Designing an antibody Fv against a winged helix-turn-helix protein

A lysine projects from a helix of the target, ringed by the first heavy-chain loop of the starting antibody. The target is a winged helix-turn-helix domain-containing protein from Candidatus Marinimicrobia. All structures and outcomes here are a model's predictions, plausible but untested by experiment.

Target sequence: MQKEEKMNEIGTIAGKIWETLNTEGEMTVSKLLKLTDEKRDLVLMALGWLAREDKLEAETRKNAIYYSLKK

Starting design: VH: QVQLVQSGAEVKKTGSSVKVSCKASGYTLDVDAIHWVRQAPGQALEWMGHFDLEIDEIKYNDKFKGRVTLTVDRSMSTAYMELSSLRSEDTAMYYCKTGPIKLNYWGQGTMVTVSS VL: DIVMTQSPDSLAVSLGERATINCKSSQSLLSSRDRRNALTWYQQKPGQPPKLLIYWASNRASGVPDRFSGSGSGTDFTLTISSLQAEDVAVYYCQNPLDSPLTFGQGTKVEIK

Predicted starting complex, target first:
Amino acid sequence: MQKEEKMNEIGTIAGKIWETLNTEGEMTVSKLLKLTDEKRDLVLMALGWLAREDKLEAETRKNAIYYSLKK
Amino acid sequence: QVQLVQSGAEVKKTGSSVKVSCKASGYTLDVDAIHWVRQAPGQALEWMGHFDLEIDEIKYNDKFKGRVTLTVDRSMSTAYMELSSLRSEDTAMYYCKTGPIKLNYWGQGTMVTVSS
Amino acid sequence: DIVMTQSPDSLAVSLGERATINCKSSQSLLSSRDRRNALTWYQQKPGQPPKLLIYWASNRASGVPDRFSGSGSGTDFTLTISSLQAEDVAVYYCQNPLDSPLTFGQGTKVEIK
């Protein structure tokens, strides 16, 4: 896979994560992995992408990190 | 397609217990919450509690005062609700459901009839 | 506990006319983490489990016809059926879906006049 195609894939997955959080509300990485059915490393990279775009909030509760959309 | 399939109807005597099962098919119970909701004949829906598998948290409606026990067998993708010290007022349709937002699937219901 | 109060308890509406159901919560349903009104509407027909109609107060679930709409915020919410059809005869429930205990309204029965 060319580097440009991998970067496009991360952007697509970031969009999918955004839509999942927009629909279902806050959730952990484990639930994002299940609902998006994407590879863990790609999901984590896409979360980092959304965080860099200032689109995420994160909160730790009971030793789990929950992600939600910034509004 | 996600389905929640519940165990069959039960007839119980007052003072006994009932255990209703809820098996997820097309779906593995590993990170979702499973809720239990009951409905007495002709009456409103009543939330009994949930098992939140995302963080292994169980919450109960205090109305039931410890008579409800929620468990999950992850290997079987099956949730269970046990209601003890049954009374005639516990006669109701018992539902399991996922949720709470758009992923909001309901089991077909399990009728529990409690008689003396 | 958040008390969910629906009005009216029952409603008779002519085919093709508007049906309006109100739901009032005893506390705000604005989710602090998701910053949206956490209110769910269900439709229940006899002998069936409830069916999701509306989530986050105003979003239609998949397959729900355009004649169903939800609105409101804070403590006051409305479900509207813009043009009642025969298949819409059911009991409708609002729910607090996130703040335990996850309470339901008492239900509103909708009938054809």
């Amino acid at each position: 896979m060319q580097k440009e195609e991998k970067m496009n894939e991360i952007g697509t997955i970031a969009g999918k994560i955004w839509e999942t959080l927009n629909t279902e509300g806050e959730m952990t990485v484990s639930k994002l992995l299940k609902l998006t059915d994407e590879k863990r490393d790609l999901v984590l990279m896409a979360l980092g992408w959304l965080a860099r775009e200032d689109k995420l909030e994160a909160e730790t509760r009971k030793n789990a990190i929950y992600y939600s959309l910034k509004k | 397609q996600v389905q929640l399939v519940q165990s069959g109807a039960e007839v119980k005597k007052t003072g006994s217990s009932v255990k209703v099962s809820c098996k997820a098919s097309g779906y593995t119970l590993d990170v979702d919450a499973i809720h239990w909701v009951r409905q007495a004949p002709g009456q409103a829906l009543e939330w009994m509690g949930h098992f939140d598998l995302e963080i292994d948290e169980i919450k109960y409606n205090d109305k039931f005062k410890g008579r409800v026990t929620l468990t999950v067998d992850r290997s079987m993708s099956t949730a269970y609700m046990e209601l003890s010290s049954l009374r005639s007022e516990d006669t109701a349709m018992y539902y399991c459901k996922t949720g709470p937002i758009k992923l909001n699937y309901w089991g077909q219901g399990t009728m529990v009839t409690v008689s003396s | 506990d958040i008390v969910m109060t629906q009005s009216p308890d029952s409603l008779a509406v002519s085919l093709g006319e508007r049906a309006t159901i109100n739901c009032k919560s005893s506390q705000s349903l604005l989710s602090s983490r998701d910053r949206r009104n956490a209110l769910t509407w269900y439709q229940q027909k006899p002998g069936q489990p409830p069916k999701l109609l509306i989530y986050w107060a105003s979003n239609r679930a998949s397959g729900v016809p355009d004649r169903f709409s939800g609105s409101g915020s804070g403590t006051d919410f409305t479900l509207t059926i813009s043009s009642l059809q025969a298949e819409d005869v059911a009991v409708y429930y609002c729910q607090n879906p996130l703040d335990s205990p996850l309470t339901f309204g008492q239900g509103t029965k909708v009938e054809i006049k």

Numbering is sequential along each chain. Binder residues are marked VH or VL, and unmarked residues, such as that lysine, Lys34, belong to the target. Each trial modifies the baseline, the best design so far.

Trial 1. Q: What do VH D30P, D32S and L103F do together with VL R36G? A: The modelled interface deteriorates sharply, and the baseline stays. Before, VH Asp30 and VH Asp32 form salt bridges to Lys34, the latter also to Lys31. VH Leu103 rests against Glu24 and Leu35, and VL Arg36 hydrogen-bonds to the Asn22 backbone. The variant cannot be placed reliably, and no single change can be blamed.

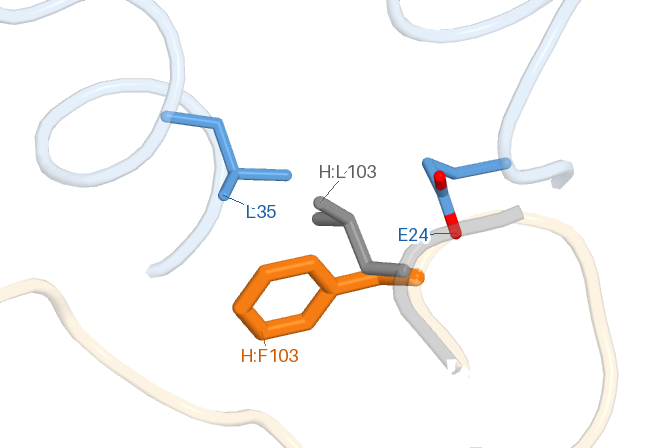
VH L103F on the earlier design's pose near Glu24 and Leu35, with the old side chain gray, the new one orange and target residues blue. Each close-up shows one of several predicted models, with close polar atoms joined by dashes; the discussion ignores those that don't recur across predictions.

Trial 2. Q: What follows from VH K102L in CDR-H3? A: The modelled interface holds about level, so the change is not kept. Leucine preserves the Thr23 contact and the backbone hydrogen bond to Glu24, and adds packing with Thr20 and Leu35. Losses elsewhere, including VH Leu103's hold on Glu24, may cancel the gain.

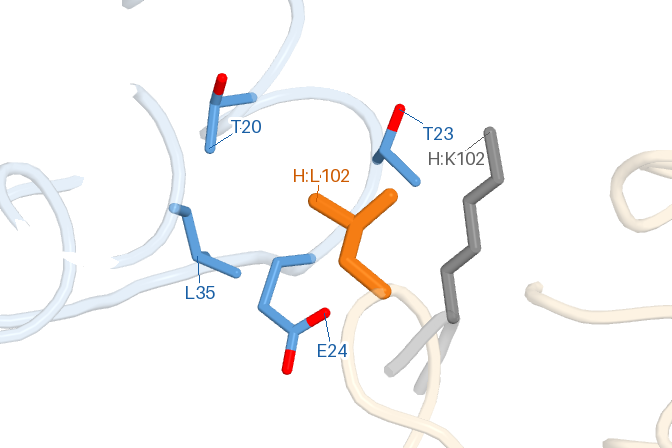
VH K102L near Thr20, Thr23, Glu24 and Leu35, with the old binder laid onto the new pose.

Trial 3. Q: How does VH I101K fare? A: The modelled interface deteriorates greatly, and the change is dropped. Isoleucine lies against Glu24, whereas the lysine variant finds no dependable placement. A positive charge looks attractive beside glutamate, but this position probably needs nonpolar packing.

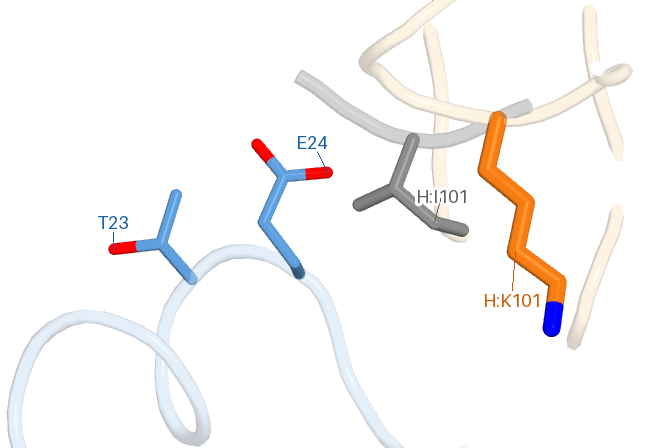
VH I101K beside Thr23 and Glu24.

Trial 4. Q: What does VH A33T do in CDR-H1? A: It improves the modelled interface and joins the baseline. Neither side chain contacts the target steadily, so the effect may be indirect. VH Glu54 gains a salt bridge to Lys31 as VH Asp32 loses its own, while VH Asp30 settles against Lys34 and VH Pro100 against Glu24. The branched threonine perhaps nudges the surrounding loops.

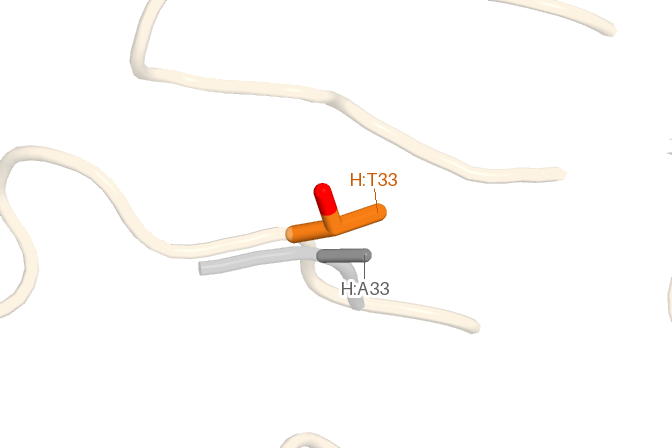
VH A33T, with no target residue near enough to draw.

Trial 5. Q: What comes of VH E54D in CDR-H2? A: The modelled interface improves, and the change is carried forward. Glutamate packs against Thr28, hydrogen-bonds to it and pairs with Lys31. Aspartate retains only the hydrogen bond, but VH Asp52 now pairs with Lys31. The shorter side chain may let the two acids divide the work.

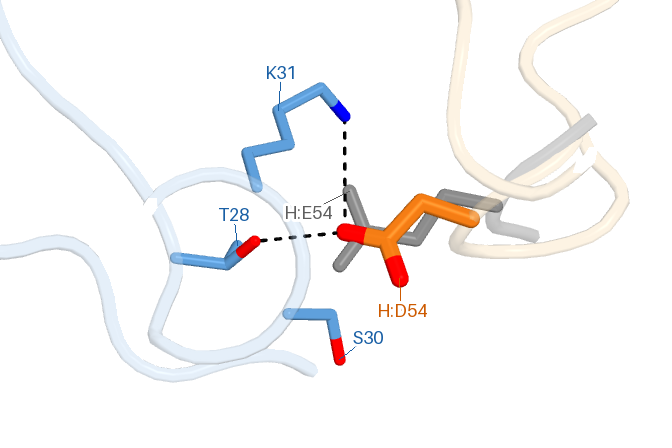
VH E54D with Thr28, Ser30 and Lys31.

Trial 6. Q: What is the effect of VH L103A? A: A large deterioration of the modelled interface results, so leucine stays. Alanine keeps the backbone hydrogen bond to Glu24 but gives up packing against Glu24 and Leu35. Since trial 2 loses the Glu24 contact at no net cost, reaching the hydrophobic Leu35 is probably what matters.

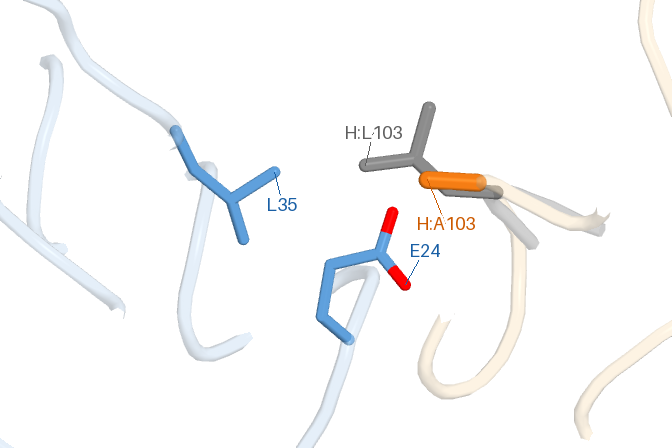
VH L103A facing Glu24 and Leu35.

Trial 7. Q: How does the design respond to VH D32F? A: Its modelled interface deteriorates, and the baseline stands. The salt bridge to Lys34 gives way to a ring that only grazes Lys31. VH Tyr27 and VH Thr28 also lose Lys34, suggesting that a bulky, neutral group unsettles CDR-H1.

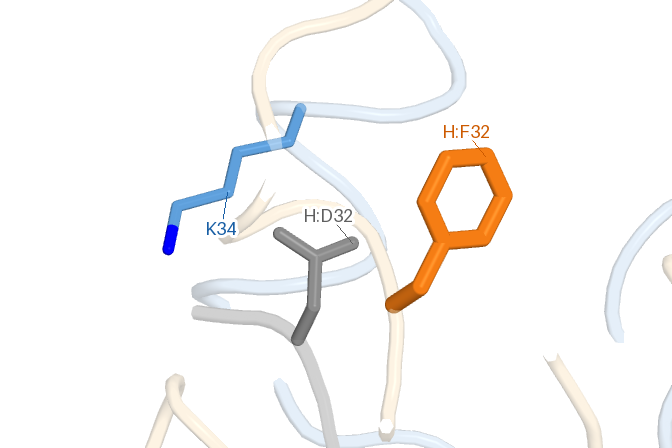
VH D32F next to Lys34.

Trial 8. Q: What happens with VH D54Y, E57R and L103Y plus VL R33Y? A: The modelled interface deteriorates severely, and none is kept. In the baseline, VH Asp54 bonds to Thr28, VH Glu57 pairs with Lys62, VH Leu103 lies against Glu24 and Leu35, and VL Arg33 pairs with Glu26 and Glu59. The variant has no trustworthy binding position. Lost charge pairing and added bulk are both plausible causes.

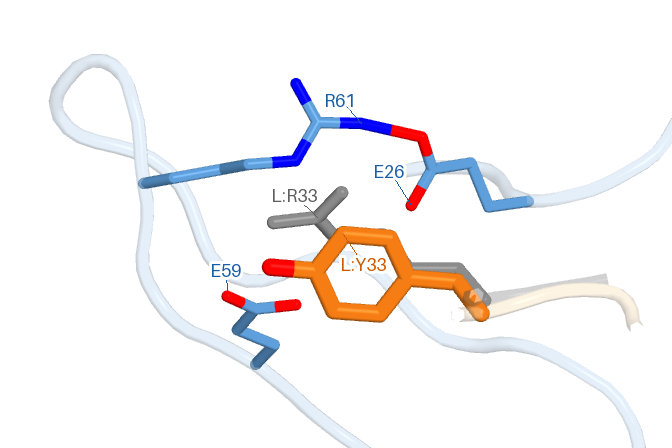
VL R33Y on the earlier design's pose, with Glu26, Glu59 and Arg61.

Trial 9. Q: What does VH D52E do in CDR-H2? A: The modelled interface deteriorates, so aspartate remains. Glutamate keeps the Lys31 salt bridge and adds a hydrogen bond to Tyr66, while VL Arg36 loses one to the Leu21 backbone. These contacts do not clearly explain the result.

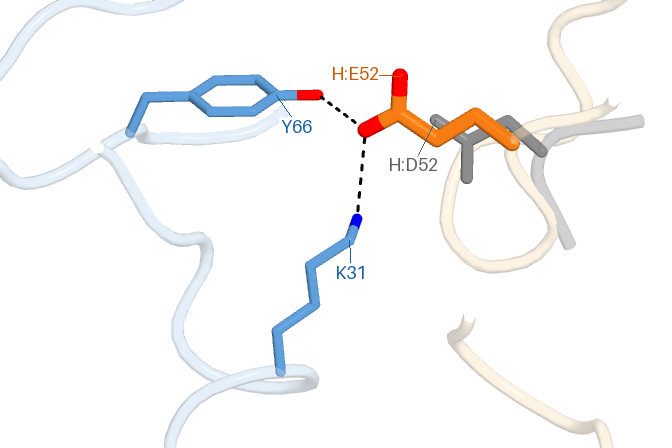
VH D52E with Lys31 and Tyr66.

Trial 10. Q: How does VH D32E fare? A: Here the modelled interface deteriorates, and the change is set aside. Both acids pair with Lys34, and glutamate also packs against it, so the contacts show no obvious fault. Together with trial 7, this suggests that the position favors a short side chain.

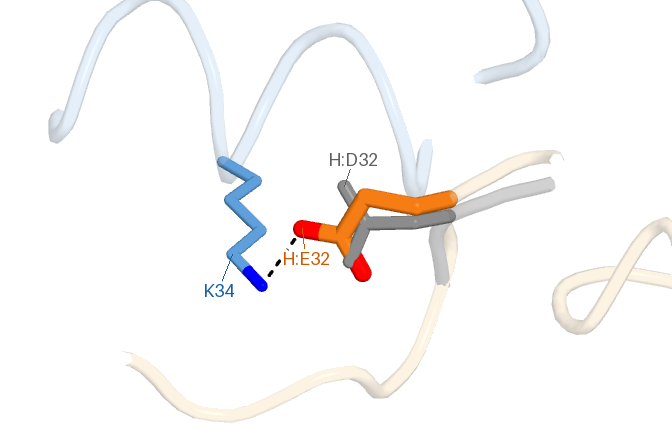
VH D32E beside Lys34.

Trial 11. Q: What follows from VL Y55I in the framework? A: The modelled interface deteriorates, leaving tyrosine in place. Either residue merely brushes Thr23. Elsewhere, CDR-H3 packing rearranges and CDR-H1 loses some packing against Lys31 and Lys34, so the ring may help position the loops.

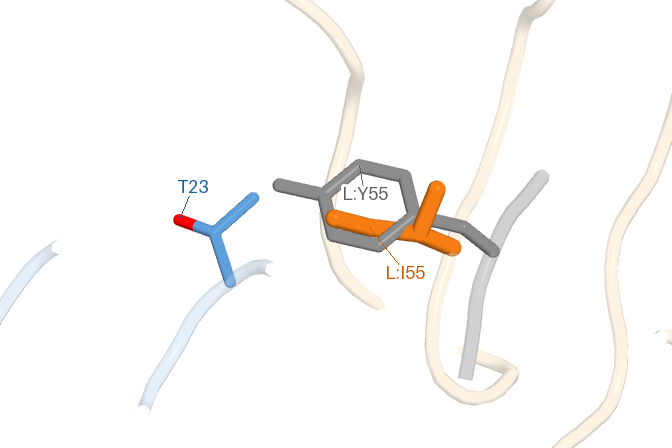
VL Y55I near Thr23.

Trial 12. Q: What do VH Y27N, T28D, P100L and L103I do together? A: With this set the modelled interface deteriorates, and the baseline is unchanged. VH Tyr27's packing and VH Thr28's backbone hydrogen bond, both with Lys34, disappear. VH Leu100 keeps Glu24 and trades Met27 for Leu35, while VH Ile103 matches the old leucine's contacts. The losses at Lys34 are a likely cause, though no change is isolated.

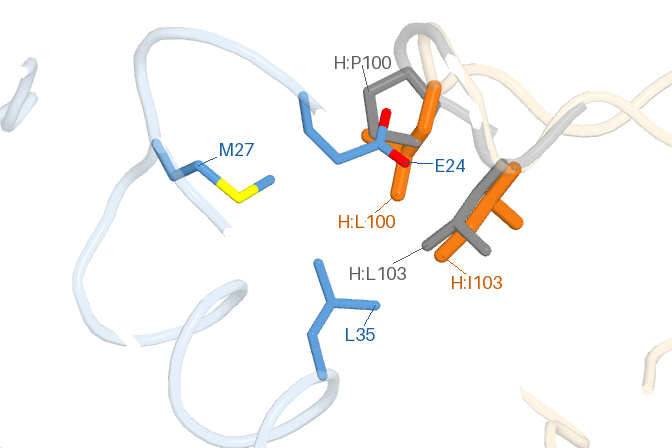
VH P100L and L103I with Glu24, Met27 and Leu35.

Trial 13. Q: What is the effect of VH D54T? A: The modelled interface deteriorates steeply, and aspartate is retained. Aspartate hydrogen-bonds to Thr28, whereas the threonine variant cannot be positioned with confidence. Both acids tried here support a modelled complex, so a carboxylate near Thr28 and Lys31 seems important.

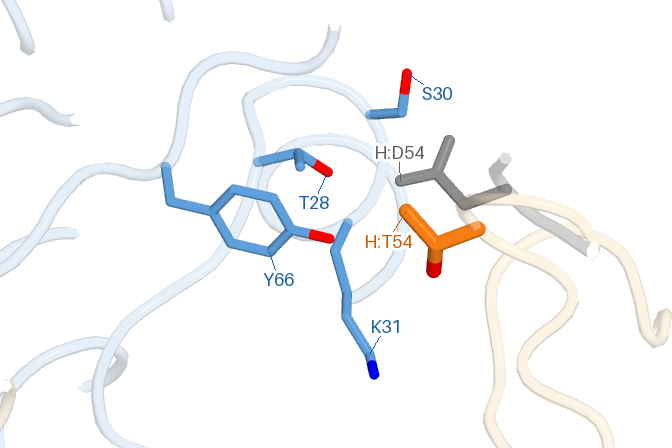
VH D54T among Thr28, Ser30, Lys31 and Tyr66.

Trial 14. Q: What comes of VH P100A and K102L with VL D34Q and R35G? A: The modelled interface improves, and all four enter the baseline. VH Ala100 meets Leu35 where proline meets Glu24 and Met27. VH Leu102 keeps the lysine's contacts and adds packing with Thr20 and Glu24. VL Gln34 stays against Gly25 but loses a hydrogen bond to the Glu26 backbone, and VL Gly35 gives up a salt bridge to the target's Glu57 and most contact with Lys71. Better nonpolar fit may outweigh these losses, but VH K102L alone is about neutral on an earlier baseline, so the credit goes to the set.

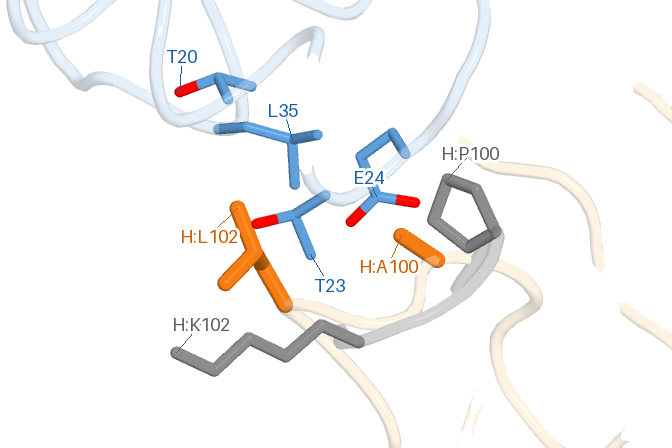
VH K102L and P100A near Thr20, Thr23, Glu24 and Leu35, with the old binder laid onto the new pose.

Trial 15. Q: What does VL L102Y do in CDR-L3? A: The modelled interface is essentially unchanged, and the baseline stays. Neither residue makes lasting contact with the target, which probably explains the tolerance.

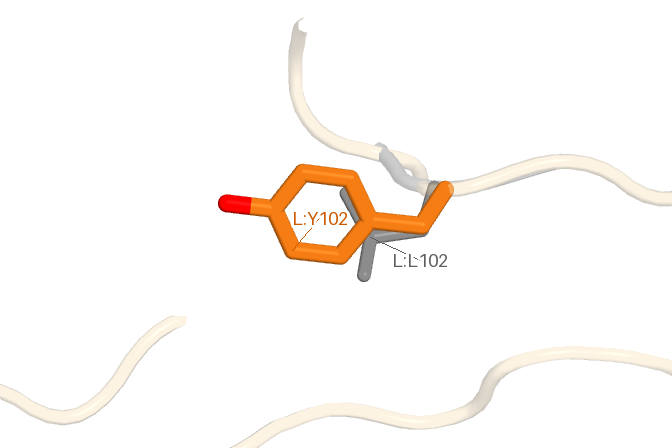
VL L102Y, with no target residue near enough to draw.

The best design carries VH A33T, E54D, P100A and K102L with VL D34Q and R35G. Its modelled interface improves greatly on the start and is predicted with confidence, with VH Thr33 now hydrogen-bonding to Lys31.

Final design: VH: QVQLVQSGAEVKKTGSSVKVSCKASGYTLDVDTIHWVRQAPGQALEWMGHFDLDIDEIKYNDKFKGRVTLTVDRSMSTAYMELSSLRSEDTAMYYCKTGAILLNYWGQGTMVTVSS VL: DIVMTQSPDSLAVSLGERATINCKSSQSLLSSRQGRNALTWYQQKPGQPPKLLIYWASNRASGVPDRFSGSGSGTDFTLTISSLQAEDVAVYYCQNPLDSPLTFGQGTKVEIK

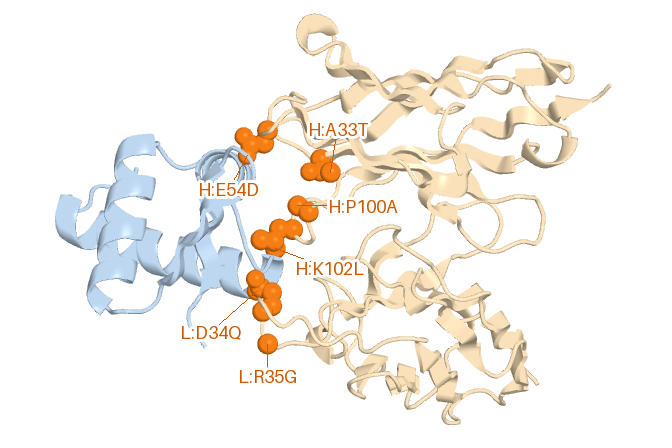
The final complex, with the target pale blue, the binder pale orange and side chains that differ from the start as orange spheres.

The predictions favor acids facing the target's lysines: VH Asp30 and VH Asp32 at Lys34, VH Asp52 at Lys31, and VH Glu57 at Lys62. VH Tyr27 and the VH Thr28 backbone complete the hold on Lys34, while VH Thr33 and VH Asp54 supply hydrogen bonds to Lys31 and Thr28. Aspartate is preferred over glutamate at VH 32, 52 and 54.

Against Thr20, Thr23, Glu24 and Leu35, they favor a nonpolar CDR-H3, with alanine, isoleucine and two leucines at VH 100 to 103, backbone hydrogen bonds to Glu24, and VL Tyr55 beside Thr23. They disfavor lengthening or neutralizing the aspartates at VH 32 and 54, lengthening VH Asp52, placing lysine at VH 101 and shrinking VH Leu103.